Client: The target is Immunity protein 70. What is its binding site like, and how does the starting nanobody sit there?

Target: MAVGFSVDIFFYEAGHPDFLHSFFSTISYHTEPEGWGTKYPLLMQDLYFKKLNWKDAPEALRNVEEIRGVLNKLSPSEVVWDIENVSKQPPWKDKIPNKITSLANYHMIQGTIFLDLLKHALEKSAEYKVDVIIEKLGR

Starting binder: EVQLVESGGGLVQPGGSLRLSCVGSGRTIRNYAMGWYRQAPGQEPEFLARILVLGTTYYADSVKGRFTISRDLAKSTVYLQMDYLKPEDTAVYYCNAFYMSTFDEAWGQGTQVTVSS

Consultant: The site combines the target's aromatic His21, Trp36, Tyr48 and Phe49 with its acidic Asp18, Asp82 and Glu84. The binder engages it mainly through two binding loops, CDR2 and CDR3. Numbering runs sequentially along each chain, without an antibody scheme. All structures and binding effects here are inferred by computation, not observed.

Client: The first trial puts asparagine in place of Ser101 in the binder's CDR3. The serine rests against target His21 and shares a backbone-to-backbone hydrogen bond with Asp18. Gain, loss or no change?

Consultant: A predicted loss, so the starting design remains the running best. Asparagine keeps the backbone bond and adds a hydrogen bond to target Asp82, but leaves His21. Binder Glu44 also loses its salt bridge to target Lys51. The new bond apparently fails to repay those losses.

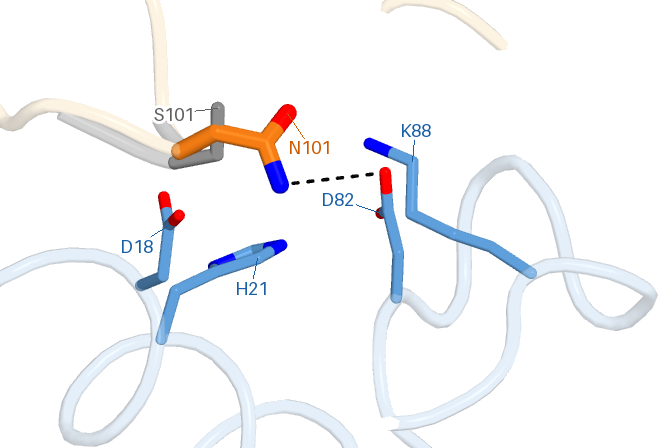
Asparagine (orange) in place of Ser101 (gray), with target Asp18, His21, Asp82 and Lys88 in blue. The close-ups each come from a single predicted structure, whose polar contacts are dashed; the text counts only contacts that most of the models share.

Client: Does arginine in place of that same Ser101 strengthen binding?

Consultant: Yes, predicted binding strengthens, and this becomes the running best. Arginine keeps the backbone bond and the His21 contact while forming salt bridges with target Asp18 and Asp82. Pairing with those acids probably outweighs the nearby positive charge of target Lys88. The pose also shifts: binder Tyr37 and Phe47 leave target Lys50, and binder Phe98 moves onto it from Tyr48.

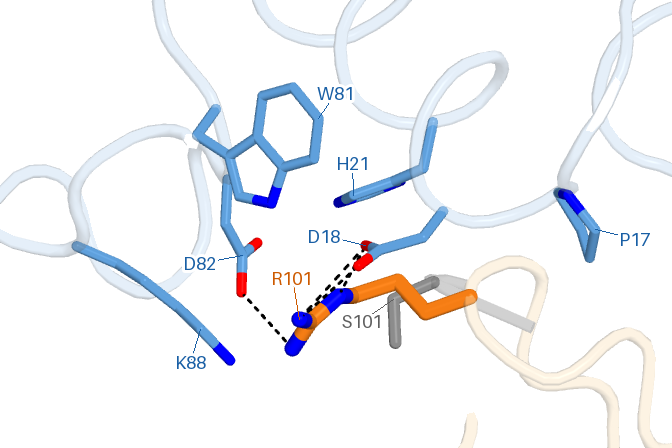
Arginine in place of Ser101, with target Asp18, His21, Asp82 and Lys88.

Client: Next come arginine in place of Tyr58 in CDR2 and glycine in place of Phe98 in CDR3. The tyrosine lies against target Gln45, the phenylalanine against Phe49 and Lys50. Say what the pair does to the interaction.

Consultant: It loosens the modelled interaction greatly and is dropped. No reliable pose emerges. Glycine removes a ring and makes the loop more flexible, which could be costly, but the two substitutions cannot be judged separately.

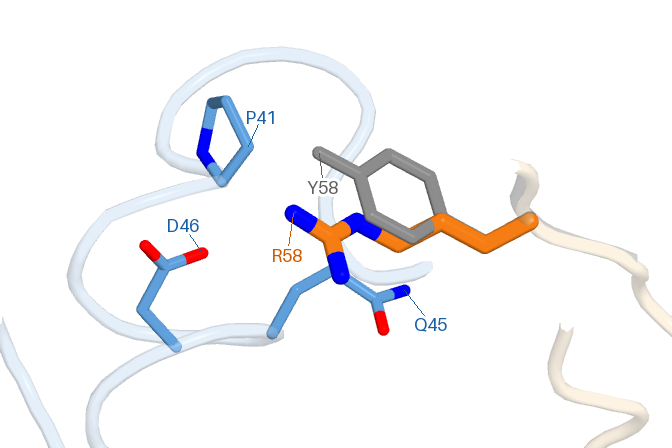
Arginine in place of Tyr58, overlaid on the earlier pose, with target Pro41, Gln45 and Asp46.

Client: Gain, loss or no change from isoleucine alone in place of Phe98, beside target Phe49 and Lys50?

Consultant: A large predicted loss, so phenylalanine stays. The binder cannot be placed with confidence. Isoleucine is hydrophobic too, which suggests that the ring's flat shape or reach matters here.

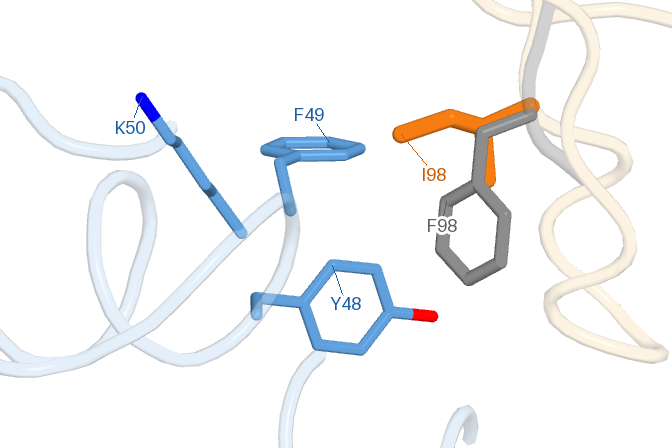
Isoleucine in place of Phe98, with target Tyr48, Phe49 and Lys50.

Client: Binder Arg101 pairs with target Asp18 and Asp82. Does tryptophan in its place strengthen binding?

Consultant: No, predicted binding gets much weaker, and arginine stays. Tryptophan touches target Asp18, His21, Trp81, Asp82 and Lys88, but the salt bridges and backbone bond disappear. Bulk seems a poor replacement for charge at this acidic patch.

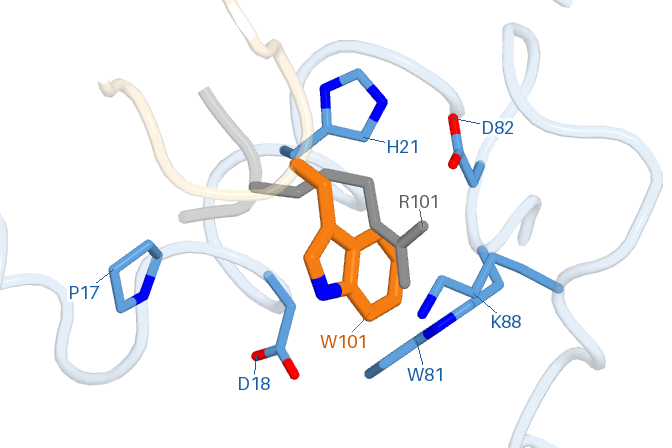
Tryptophan in place of Arg101, with target Asp18, His21, Trp81, Asp82 and Lys88.

Client: Now methionine goes in place of both Leu52 and Phe98. The CDR2 leucine nestles against target Trp36 and Phe49, and the phenylalanine against Phe49 and Lys50. What does that do to the interaction?

Consultant: The computed interaction loosens sharply, with no dependable pose, and neither substitution is kept. Flexible chains may enclose target Phe49 less well, though the share due to each is unknown.

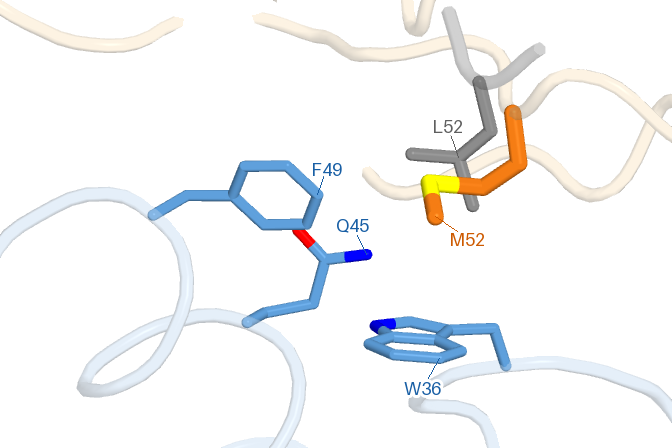
Methionine in place of Leu52, with target Trp36, Gln45 and Phe49.

Client: Take isoleucine in place of Leu54, a CDR2 residue touching target Glu84. Gain, loss or no change?

Consultant: A large predicted loss, so leucine stays. Isoleucine finds no lasting contact, and CDR3 rearranges: binder Phe98 trades target Lys50 for Tyr48, while binder Met100 leaves Leu20 and meets Trp36. These shifts do not clearly explain so large a drop.

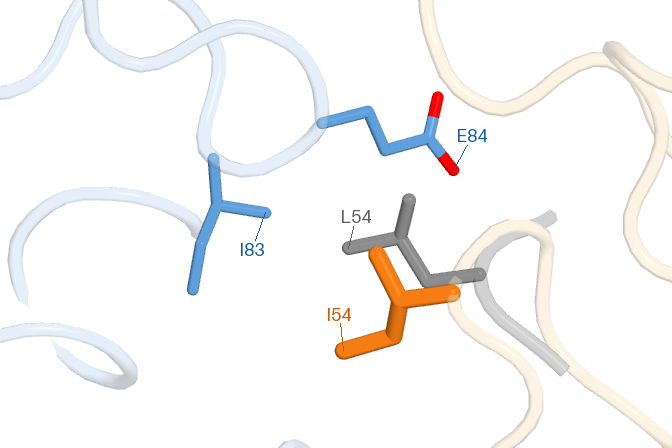
Isoleucine in place of Leu54, with target Ile83 and Glu84.

Client: Suppose leucine goes in place of both Phe98 and Phe103 in CDR3. The former meets target Phe49 and Lys50; the latter lies among Met1, Val3, Pro17, Lys50 and the strand from Ile134 to Lys136. Does binding strengthen?

Consultant: No, it is expected to be far weaker, and both rings stay. The pose becomes uncertain. Smaller side chains plausibly leave gaps, but this trial does not isolate the contribution of Phe103.

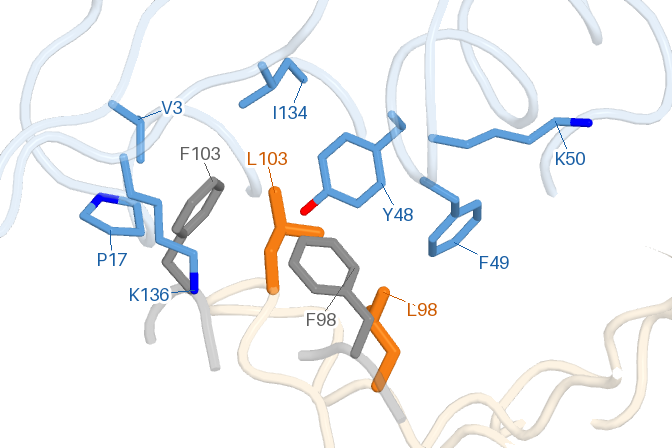
Leucine in place of Phe98 and Phe103, with target Val3, Pro17, Phe49, Lys50 and Ile134.

Client: Arg50 in CDR2 hydrogen-bonds to target Gln45 and leans on Phe49. Say what glutamate in its place does.

Consultant: It severely loosens the predicted interaction and is discarded. There is no trustworthy pose to inspect. Glutamate is shorter and oppositely charged, so it probably cannot reproduce arginine's hydrogen donation or its fit against an aromatic ring.

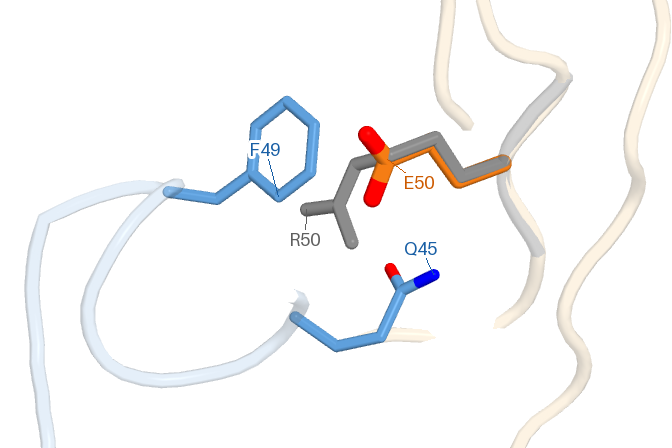
Glutamate in place of Arg50, overlaid on the earlier pose, with target Gln45 and Phe49.

Client: Met100 in CDR3 sits among target Leu20, His21 and Tyr48. Gain, loss or no change from glutamate in its place?

Consultant: A large computed loss, so methionine stays. Glutamate still touches target His21 and Tyr48, but loses Leu20 and brings a negative charge close to Glu84. Binder Phe98 and Phe103 also leave target Lys50. This largely nonpolar pocket probably accommodates charge poorly.

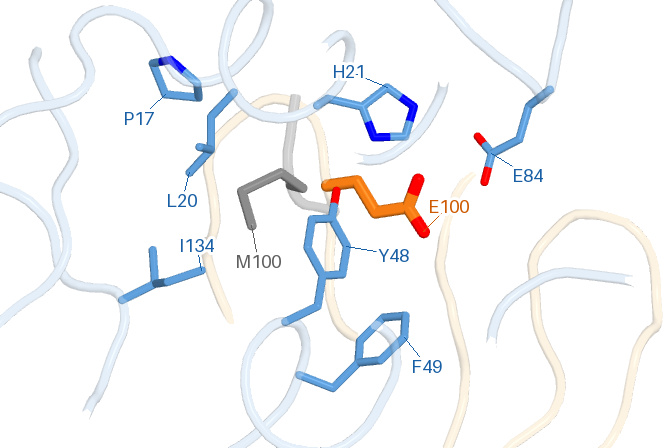
Glutamate in place of Met100, with target Leu20, His21, Tyr48 and Glu84.

Client: The next trial has serine in place of Arg30, which lies in CDR1 without a stable target contact, and lysine in place of Arg101, the partner of target Asp18 and Asp82. Does that strengthen binding?

Consultant: Yes, modelled binding strengthens, and both enter the running best. Lysine keeps the backbone bond to target Asp18 and forms salt bridges with Asp82 and Glu84, without arginine's close approach to Lys88. Binder Ser30 has no consistent partner. Better charge placement is a plausible reason, but neither substitution can take sole credit.

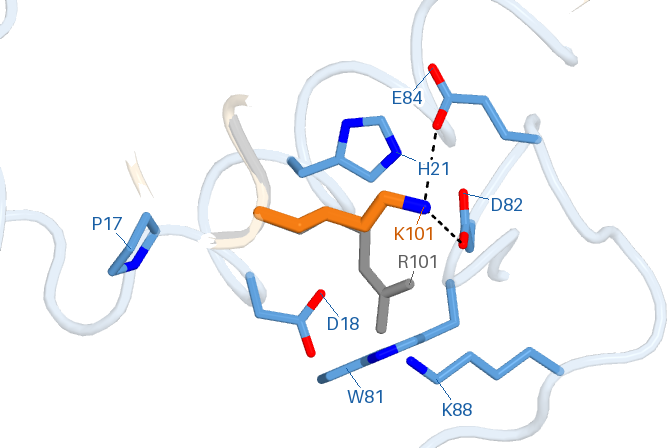
Lysine in place of Arg101, with target Asp18, Asp82, Glu84 and Lys88.

Client: On this new background, isoleucine again goes in place of Leu54, which still touches target Glu84. What happens to the interaction?

Consultant: Nothing notable; the predicted interaction holds, and the running best keeps leucine. Isoleucine again loses the Glu84 contact, so that loss alone is unlikely to explain the earlier drop. A substitution's effect can depend on the surrounding sequence.

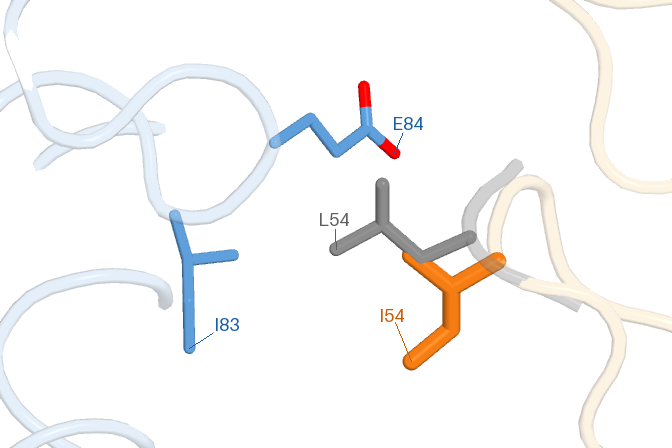
Isoleucine in place of Leu54, with target Ile83 and Glu84.

Client: Tyr99 in CDR3 only grazes target Glu84. Gain, loss or no change from arginine in its place?

Consultant: A predicted gain, and it is carried forward. Arginine makes no persistent contact with the target, so contacts do not explain the result. Longer-range attraction to the acidic patch is one possibility.

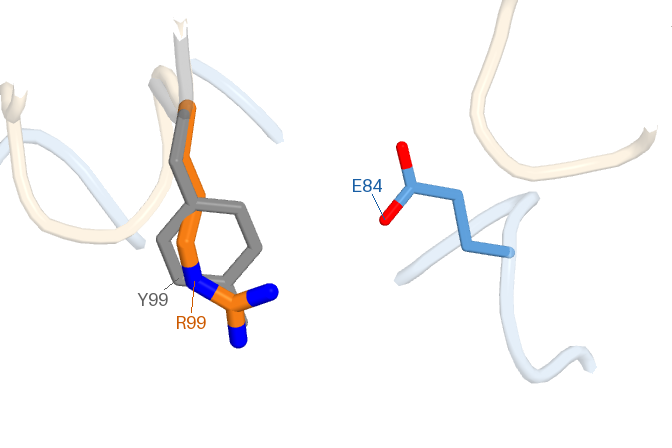
Arginine in place of Tyr99, with target Glu84.

Client: Consider tyrosine in place of Arg50 with arginine in place of Met100. Arg50 engages target Gln45 and Phe49, while Met100 now touches Leu20, His21, Tyr48 and Ile134. Does binding strengthen?

Consultant: No, computed binding gets far weaker, and both are dropped. No convincing pose remains. Disturbing the Gln45 bond and putting charge into the methionine's pocket could each contribute.

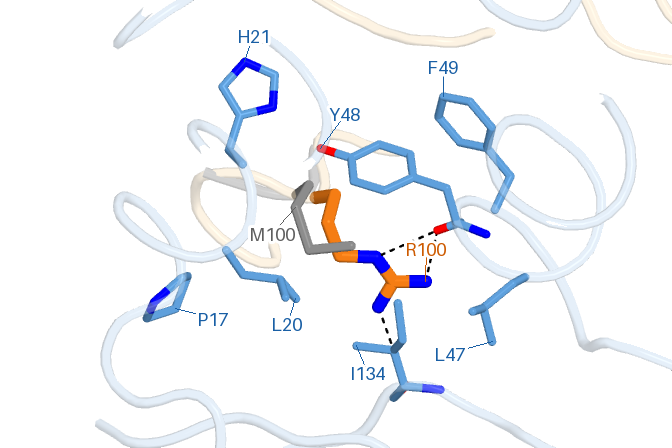
Arginine in place of Met100, with target Leu20, His21, Tyr48 and Ile134.

Client: Now arginine in place of Met100, in that same pocket, comes with isoleucine in place of Thr57, a CDR2 residue with no regular target contact. Say what they do.

Consultant: They loosen the predicted interaction greatly, and neither is kept. Binder Ile57 finds no firm partner. Arginine hydrogen-bonds to the backbone of target Tyr48 and touches Ile134, but gives up Leu20 and His21, while binder Lys101 loses its backbone bond to Asp18. As with glutamate, charge seems unwelcome in this pocket, although Ile57 may contribute.

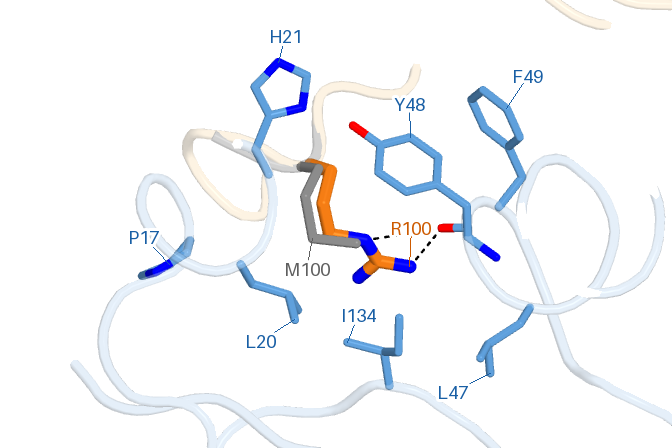
Arginine in place of Met100, with target Leu20, His21, Tyr48 and Ile134.

Client: Which design is best overall?

Consultant: The one with serine in place of Arg30, arginine in place of Tyr99 and lysine in place of Ser101. It is predicted to bind far better than the start, with a confidently modelled interface.

Final binder: EVQLVESGGGLVQPGGSLRLSCVGSGRTISNYAMGWYRQAPGQEPEFLARILVLGTTYYADSVKGRFTISRDLAKSTVYLQMDYLKPEDTAVYYCNAFRMKTFDEAWGQGTQVTVSS

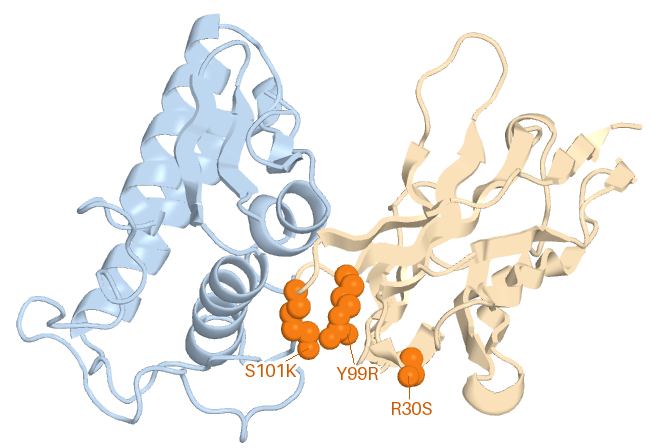
The final complex, with the target pale blue, the binder pale orange and side chains that differ from the start as orange spheres.

Client: So what does this target want from a binder?

Consultant: The predictions favor a long, positive side chain at binder position 101, facing the target's acidic patch with the backbone bond to Asp18 intact. They favor uncharged methionine at 100 against target Leu20, His21 and Tyr48, phenylalanine at 98 against Phe49 and Lys50, and arginine at 50 against Gln45 and Phe49. Binder Leu52, Tyr58 and Phe103 also look worth keeping, though each changes only alongside Phe98. Arginine at 99 is favored for reasons the contacts leave open.

The predictions argue against either charge at 100, asparagine or tryptophan at 101, an acid at 50 and removing the ring at 98. Isoleucine at 54 is neutral at best. Overall, they favor snug packing around the target's aromatic residues, with positive charge directed toward its acids.